Designing an antibody against kinesin light chain 3

The target is kinesin light chain 3 from Colletotrichum: MHRQTLELKEKVLGLENPSTLASMNNLALVLDSQGKYEEAEQMHRQTLELKEKLLGPNHPSTIITRRNLQASLKFVCLFYI

The starting antibody Fv, numbered sequentially along its heavy and light chains, is: VH: QVQLVQSGAEVKKPGSSVKVSCKASGGTIKDFIISWVRQAPGQGLEWMGWIYPRYRLNNYAQKFQGRVIITADESSNTAYMELNSLKSEDTAVYYCAKPMREPKKKKKKKKKKDEPIWGQGTMVTVSS VL: DIVLTQTPLSLPVSLGDQASISCRSSQSVVLSNGDNLLHWYLQKPGQSPKLLIYKASNRASGVPDRFSGSGSGTDFTLKISRVEAEDLGVYFCSQVSHNTDLTFGAGTKLELK

Folding the sequences together gives this model.
Amino acid sequence: MHRQTLELKEKVLGLENPSTLASMNNLALVLDSQGKYEEAEQMHRQTLELKEKLLGPNHPSTIITRRNLQASLKFVCLFYI
Amino acid sequence: QVQLVQSGAEVKKPGSSVKVSCKASGGTIKDFIISWVRQAPGQGLEWMGWIYPRYRLNNYAQKFQGRVIITADESSNTAYMELNSLKSEDTAVYYCAKPMREPKKKKKKKKKKDEPIWGQGTMVTVSS
Amino acid sequence: DIVLTQTPLSLPVSLGDQASISCRSSQSVVLSNGDNLLHWYLQKPGQSPKLLIYKASNRASGVPDRFSGSGSGTDFTLKISRVEAEDLGVYFCSQVSHNTDLTFGAGTKLELK
């Protein structure tokens, strides 16, 4: 459901549109809750890069996405050392 | 390809601080996760923390919170680990390492492997 | 923190022997998605550790098939079907799980009799 909505918003509105960014955030949080940490990390990373560009690194929304990225990274591959 | 080269051995007095450097080559430190791990002589490994400079992320192990500072300098392509208020039990070899991502099973032959890379280690001796 | 207890701490062998090393965690390390982020490393004398097995049972690139890992939850095993001289050193397990820091076992020294 969220993925289909995101795909349509991306095609019609573009990745930098606020509605598309909200859908990316929502999908990434659902992926985290499902334990799909690699997919969540990729989505959080993409969202963060766009938010830093559009809102700046210190915007509250950007800070929240950075925190969510950190949480997903723990389980992706950080500790395969 | 990617290499991590650490600063040389140090001898420190209790109560002082040490700052170990980890210079990357064959890649850009901004795009690496750099993890710090130490090993006391004849002992096991302890994770200390990591940095991901591109995303301005740091994470410190609970044991070292408040004593460790991990930073990166993009212009010198170098990460740093600073440990404060040194004690004799901080005597150890300190490693920086770049972790790997899980290999994708469906990918065909790749020109480059994503591999874990370790620095050579830095001996820090704390003695009174 | 999750404590990883390795047994034995020292494992004397002859070349060609089968070796078995245990890693027990004080709590389940199973993530909500079913993964066990339990990894095995070999540290040879004078070297940094090298990854052998990740996620309990997957061999890292270049690791010979005589190495195998098994287990889930709290009880994990590394086996070497026929020990070679290059396999000597200290083996560590490590874990990543919910609500704890990365931790390592104390190590198992594989050495000649």
């Amino acid at each position: 459901m969220h993925r289909q909505t995101l795909e349509l918003k991306e095609k019609v509105l573009g990745l930098e549109n606020p509605s598309t960014l909200a859908s990316m955030n929502n999908l990434a949080l659902v992926l985290d809750s499902q334990g799909k940490y690699e997919e969540a990390e990729q989505m959080h990373r993409q969202t963060l890069e766009l938010k830093e560009k559009l809102l700046g690194p210190n915007h509250p929304s950007t800070i929240i996405t950075r925190r969510n990225l950190q949480a997903s990274l723990k389980f992706v591959c950080l500790f395969y050392i | 390809q990617v290499q991590l080269v650490q600063s040389g051995a140090e001898v420190k007095k209790p109560g002082s601080s040490v700052k170990v450097s980890c210079k990357a080559s064959g890649g850009t430190i901004k795009d690496f996760i750099i993890s710090w791990v130490r090993q006391a002589p004849g002992q096991g490994l302890e994770w200390m923390g990591w940095i991901y400079p591109r995303y301005r992320l740091n994470n410190y192990a609970q044991k070292f919170q408040g004593r460790v500072i991990i930073t990166a300098d993009e212009s010198s392509n170098t990460a740093y680990m600073e440990l404060n208020s040194l004690k004799s039990e901080d005597t150890a070899v300190y490693y920086c390492a770049k972790p790997m991502r899980e290999p994708k099973k469906k990918k065909k032959k790749k020109k480059k492997k994503d591999e874990p890379i370790w620095g050579q280690g830095t001996m820090v001796t704390v003695s009174s | 923190d999750i404590v990883l207890t390795q047994t034995p701490l020292s494992l004397p062998v002859s070349l060609g022997d089968q070796a078995s090393i245990s890693c027990r965690s004080s709590q389940s390390v199973v993530l909500s998605n079913g993964d066990n982020l339990l990894h095995w490393y070999l540290q040879k004398p004078g070297q940094s550790p090298k990854l052998l097995i990740y996620k309990a049972s997957n061999r890292a690139s270049g690791v010979p098939d005589r190495f195998s890992g098994s287990g889930s939850g709290t009880d994990f095993t590394l086996k070497i079907s026929r020990v070679e001289a290059e396999d000597l050193g200290v083996y560590f397990c490590s874990q990543v799980s919910h609500n704890t820091d990365l931790t390592f076992g104390a190590g198992t020294k594989l050495e000649l009799k």

All structures and binding outcomes here are computed, not measured.

Problem: Is the mutant with heavy Trp50 to Val and heavy Met100 to Tyr expected to keep, gain or lose binding?

Solution: It is likely to lose a great deal, so the starting design remains the template, the best design so far. Heavy Val50 still touches target Leu78 but no longer reaches Gln70 or Phe79. Heavy Tyr100 loses the backbone hydrogen bond to target Tyr80. Either swap could be responsible.

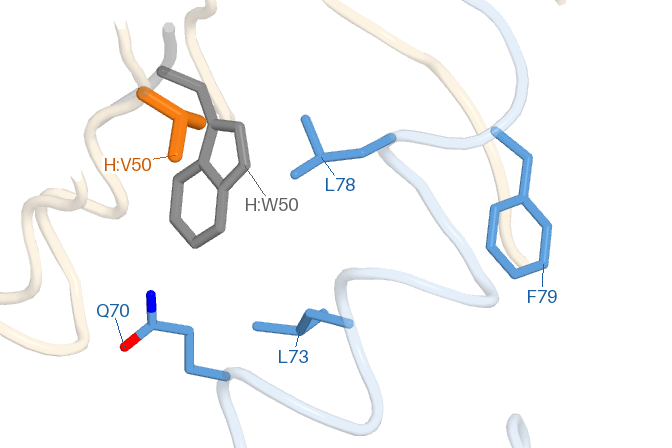
Heavy Trp50 to Val, old side chain gray and new orange, with target Gln70, Leu78 and Phe79 in blue. Throughout, dashed lines are the polar contacts of just the one model drawn; some don't hold up in repeat predictions, and the text doesn't count them.

Problem: What is the predicted consequence of heavy Asn59 to Leu with heavy Arg101 to Gly?

Solution: Predicted binding is about unaltered, and the template stays. Heavy position 59 only grazes target Gln70 either way. Removing heavy Arg101 costs a salt bridge to target Glu41 and packing on Cys77, but relief from the like charge of target Arg45 may compensate.

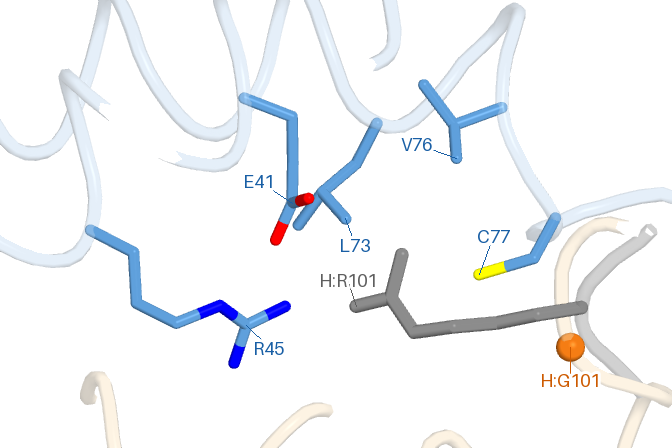
Heavy Arg101 to Gly, with target Glu41, Arg45 and Cys77.

Problem: Is the mutant with heavy Glu102 to Asp and light Thr100 to Gln predicted to bind less well than the template?

Solution: No, it is predicted to bind better and becomes the template. The shorter heavy Asp102 stays against target Tyr80, adding hydrogen bonds to it and to the target Val76 backbone. Light position 100 loses its backbone hydrogen bond to target Lys74, but light Asp101 gains a salt bridge there. These new polar contacts plausibly explain the gain.

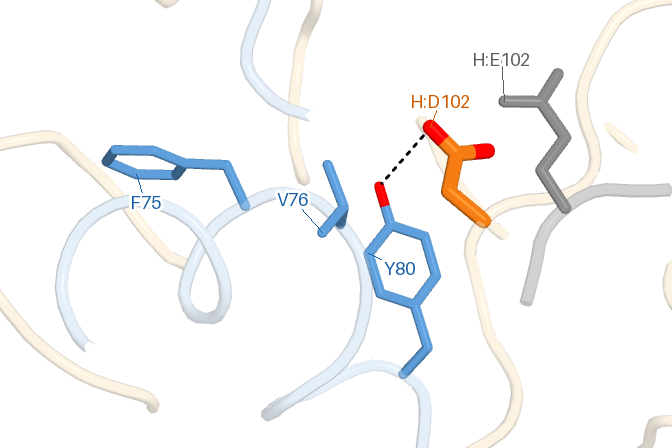
Heavy Glu102 to Asp, with target Val76 and Tyr80.

Problem: Should we expect heavy Asn59 to Asp with light Leu37 to Asp to keep, gain or lose binding?

Solution: Expect a loss. Heavy Asp59 gains a hydrogen bond to target Gln70, but light Asp37 gives up the leucine's packing against target Phe75. A carboxylate is probably a poor partner for that nonpolar ring. Neither swap is kept.

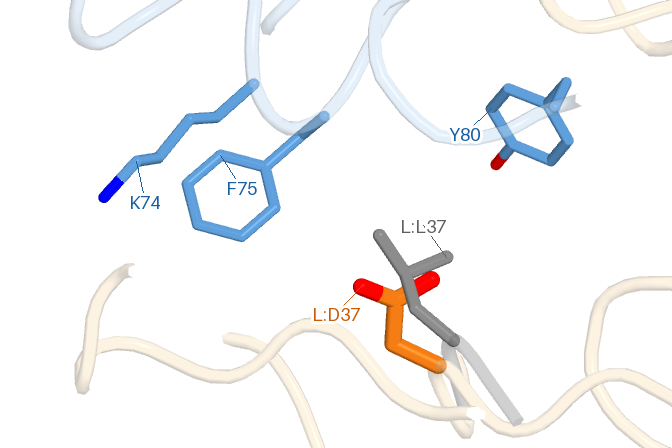
Light Leu37 to Asp, with target Phe75 and Tyr80.

Problem: How would you summarise the effect of heavy Tyr55 to Asp with heavy Asp102 to Glu?

Solution: Predicted binding is reduced. Heavy Asp55 forms a salt bridge with target Arg45 but loses the tyrosine's contacts with target Leu48 and Glu49. Heavy Glu102 lacks the aspartate's hydrogen bond to target Tyr80. The new charge pairing apparently cannot repay these losses.

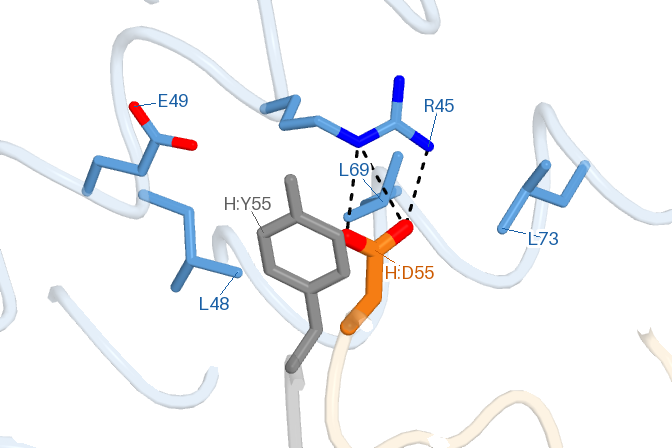
Heavy Tyr55 to Asp, with target Arg45, Leu48 and Glu49.

Problem: Do heavy Ser35 to Ala and heavy Pro116 to Ala weaken predicted binding?

Solution: Yes, this mutant is predicted to bind less well. Heavy position 35 makes little contact either way, whereas heavy Ala116 loses the proline ring's packing against target Ile81, the likelier cause.

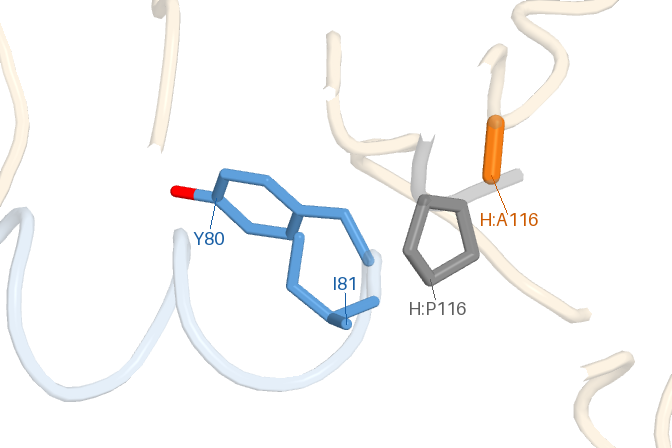
Heavy Pro116 to Ala, with target Tyr80 and Ile81.

Problem: Is the mutant with heavy Trp50 to Met and light Ser32 to Thr expected to keep, gain or lose binding?

Solution: It is expected to gain, and both swaps join the template. Heavy Met50 keeps target Leu78 but leaves Gln70, which heavy Asn59 now touches. Light Thr32 rests against target Gly35, where serine only brushed target Tyr37. Flexible methionine may fit better than the earlier valine, but neither was tried alone.

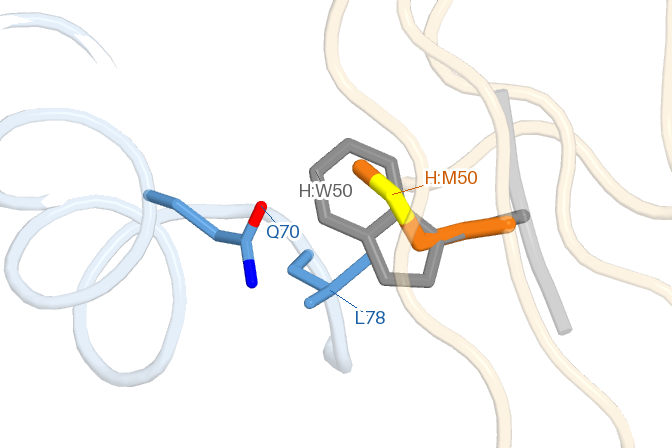
Heavy Trp50 to Met, with target Gln70 and Leu78.

Problem: What follows from heavy Tyr55 to Phe with light Leu37 to Arg?

Solution: Modelled binding is greatly reduced. Heavy Phe55 preserves the ring's packing but has no hydroxyl to bond with target Glu49. Light Arg37 contacts target Phe79 instead of Phe75. A charge may again be unwelcome at light position 37, though the missing hydrogen bond could matter too.

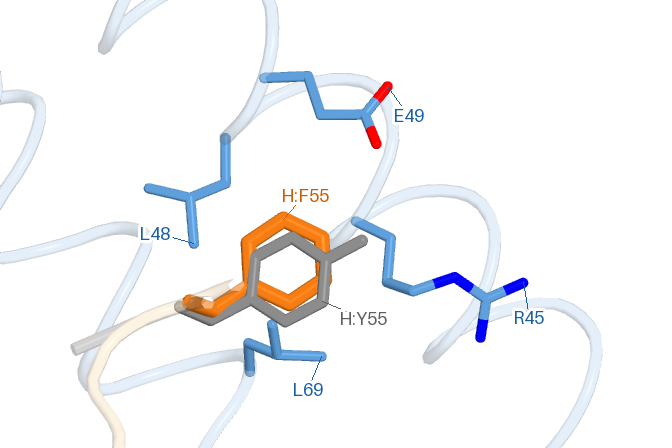
Heavy Tyr55 to Phe, with target Arg45, Leu48, Glu49 and Leu69.

Problem: Is the mutant with heavy Arg56 to Lys and light Asn33 to His predicted to bind less well than the template?

Solution: Yes, far less well in the prediction. Heavy Lys56 keeps the positive charge yet loses the salt bridge to target Glu52 and contact with Pro57, perhaps for want of arginine's reach. Light His33 retains its packing but loses the hydrogen bond to the target Gly35 backbone.

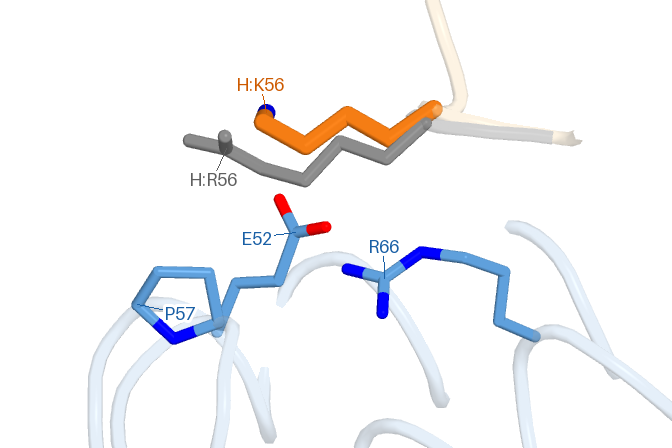
Heavy Arg56 to Lys, with target Glu52, Pro57 and Arg66.

Problem: Should heavy Pro116 to Leu with light Tyr54 to Thr keep, gain or lose binding?

Solution: A large loss is predicted, and the antibody shifts on the target. Heavy position 116 trades target Ile81 for Phe79, and light position 54 trades target Tyr80 for Leu78. The original rings may help seat the target's tail.

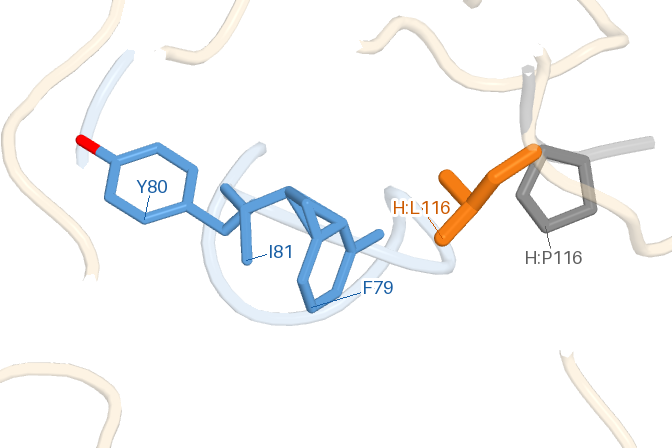
Heavy Pro116 to Leu, with target Phe79, Tyr80 and Ile81.

Problem: What is the consequence of heavy Pro116 to Val with light Gln100 to Asp?

Solution: Predicted binding is reduced. Light position 100, whose backbone again bonds to target Lys74 in this template, keeps that bond. Heavy Val116 finds no lasting contact, and heavy Ala97 also loses target Ile81, suggesting that proline's shape matters here.

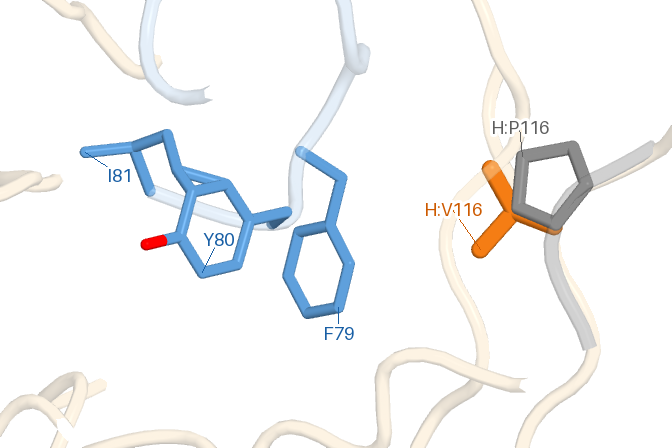
Heavy Pro116 to Val, with target Phe79, Tyr80 and Ile81.

Problem: Do heavy Asp102 to Leu and light Asp101 to Leu weaken predicted binding?

Solution: Yes, predicted binding falls sharply. Heavy Leu102 keeps the backbone bond with target Val76 but loses its hold on Tyr80. Light Leu101 cannot form the salt bridge with target Lys74. New nonpolar contacts with target Cys77, Leu78 and Ile81 seem a poor exchange.

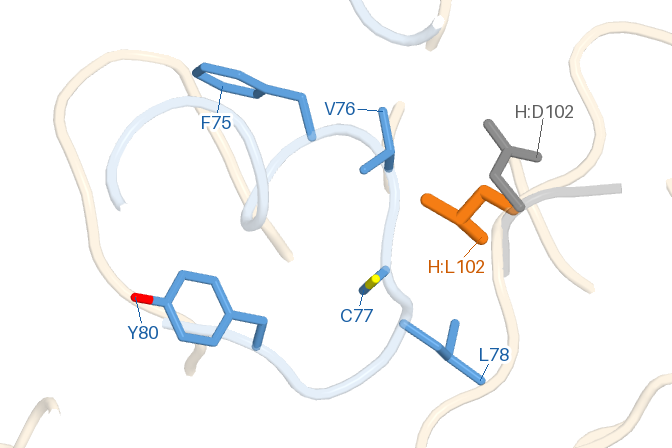
Heavy Asp102 to Leu, with target Val76, Cys77, Leu78 and Tyr80.

Problem: Is the mutant with heavy Tyr55 to Asn and light Asp101 to Gly expected to keep, gain or lose binding?

Solution: It is expected to lose heavily. Heavy Asn55 hydrogen-bonds to target Arg45 but abandons Glu49. Target Lys74 loses its salt bridge and its bonds to the backbones of light Ser97 and Gln100, perhaps because glycine loosens that loop.

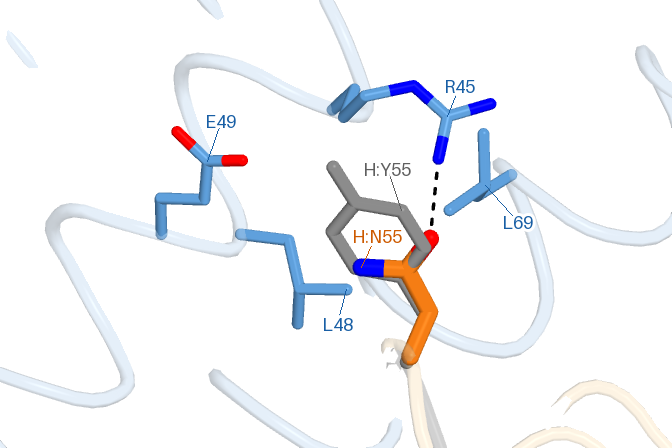
Heavy Tyr55 to Asn, with target Arg45, Leu48 and Glu49.

Problem: How would you summarise the effect of heavy Pro99 to Lys with light Ser97 to Asn?

Solution: Computed binding is greatly reduced. Heavy Lys99 keeps target Cys77, Tyr80 and Ile81 but loses Leu78, and its charge probably suits these largely nonpolar neighbours poorly. Light Asn97 loses the backbone hydrogen bond to target Lys74.

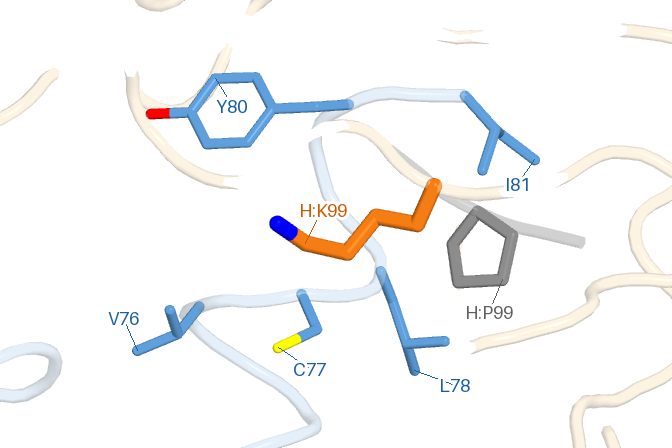
Heavy Pro99 to Lys, with target Cys77, Leu78, Tyr80 and Ile81.

Problem: Is the mutant with heavy Arg56 to Val and light His39 to Asn predicted to bind less well than the template?

Solution: Yes, much weaker binding is predicted. Short, uncharged heavy Val56 loses target Glu52 and Pro57, as lysine did. Light Asn39 gains packing and a hydrogen bond at target Phe79 but gives up the histidine's contact with Tyr80. Both losses may count.

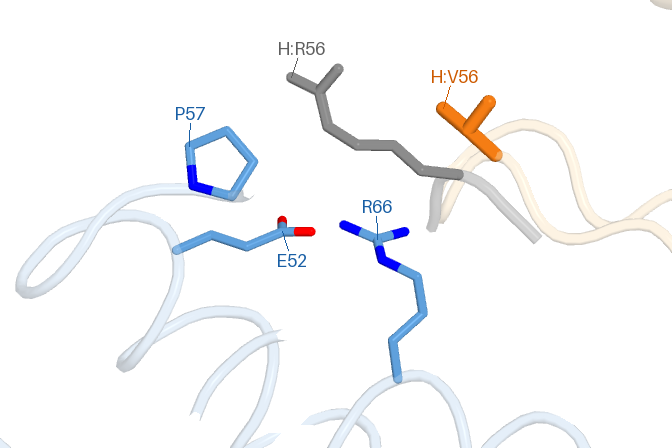
Heavy Arg56 to Val, with target Glu52, Pro57 and Arg66.

Problem: Should heavy Tyr52 to Leu with heavy Arg54 to Lys keep, gain or lose binding?

Solution: A loss is predicted. Heavy Leu52 only skims target Leu73, against which the tyrosine lay. Heavy position 54 makes little contact in either form, so the missing ring is the likelier cause.

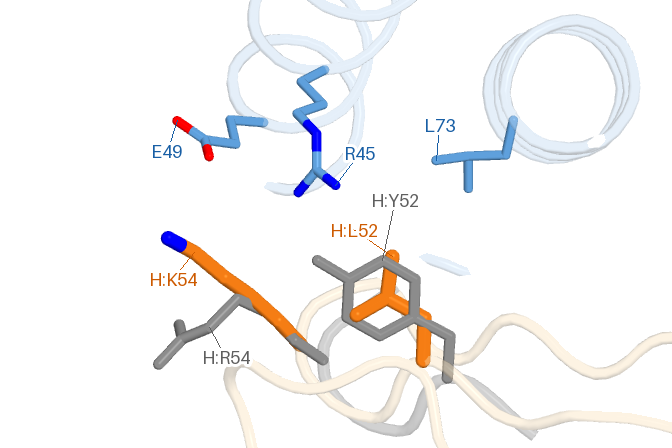
Heavy Tyr52 to Leu and heavy Arg54 to Lys, with target Arg45, Glu49 and Leu73.

The best design carries heavy Trp50 to Met, heavy Glu102 to Asp, light Ser32 to Thr and light Thr100 to Gln. Its interface is confidently modelled, and it is predicted to bind far better than the start.

Its sequence is: VH: QVQLVQSGAEVKKPGSSVKVSCKASGGTIKDFIISWVRQAPGQGLEWMGMIYPRYRLNNYAQKFQGRVIITADESSNTAYMELNSLKSEDTAVYYCAKPMRDPKKKKKKKKKKDEPIWGQGTMVTVSS VL: DIVLTQTPLSLPVSLGDQASISCRSSQSVVLTNGDNLLHWYLQKPGQSPKLLIYKASNRASGVPDRFSGSGSGTDFTLKISRVEAEDLGVYFCSQVSHNQDLTFGAGTKLELK

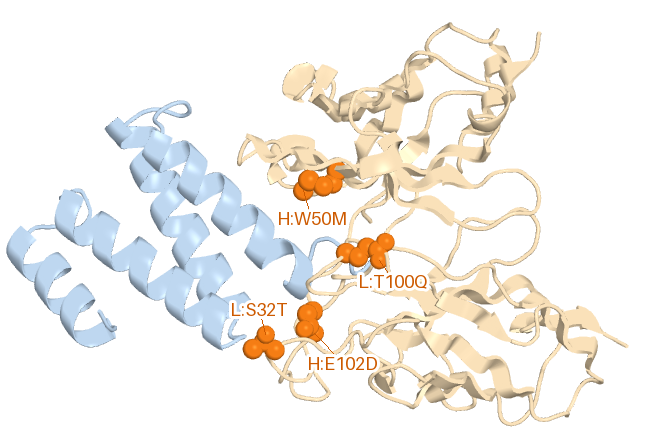
The final complex, target pale blue and binder pale orange, with side chains that differ from the start as orange spheres.

Because the swaps come in pairs, preferences at single positions are inferences. Around the target's tail, from Phe75 to Ile81, the predictions favor close packing by heavy Met50, Pro99 and Pro116 and by light Leu37, His39 and Tyr54. They also favor short acidic side chains: heavy Asp102 for target Tyr80, and light Asp101 for target Lys74. Small polar light Thr32 and Asn33 suit target Gly35.

Against the target's helices, the predictions favor aromatic heavy Tyr52 on target Leu73, heavy Tyr55 with its hydroxyl for target Glu49, and long, positive heavy Arg56 for target Glu52. They argue against adding charge at light position 37 or heavy position 99, replacing heavy Pro116, or trading these polar pairings for nonpolar contact.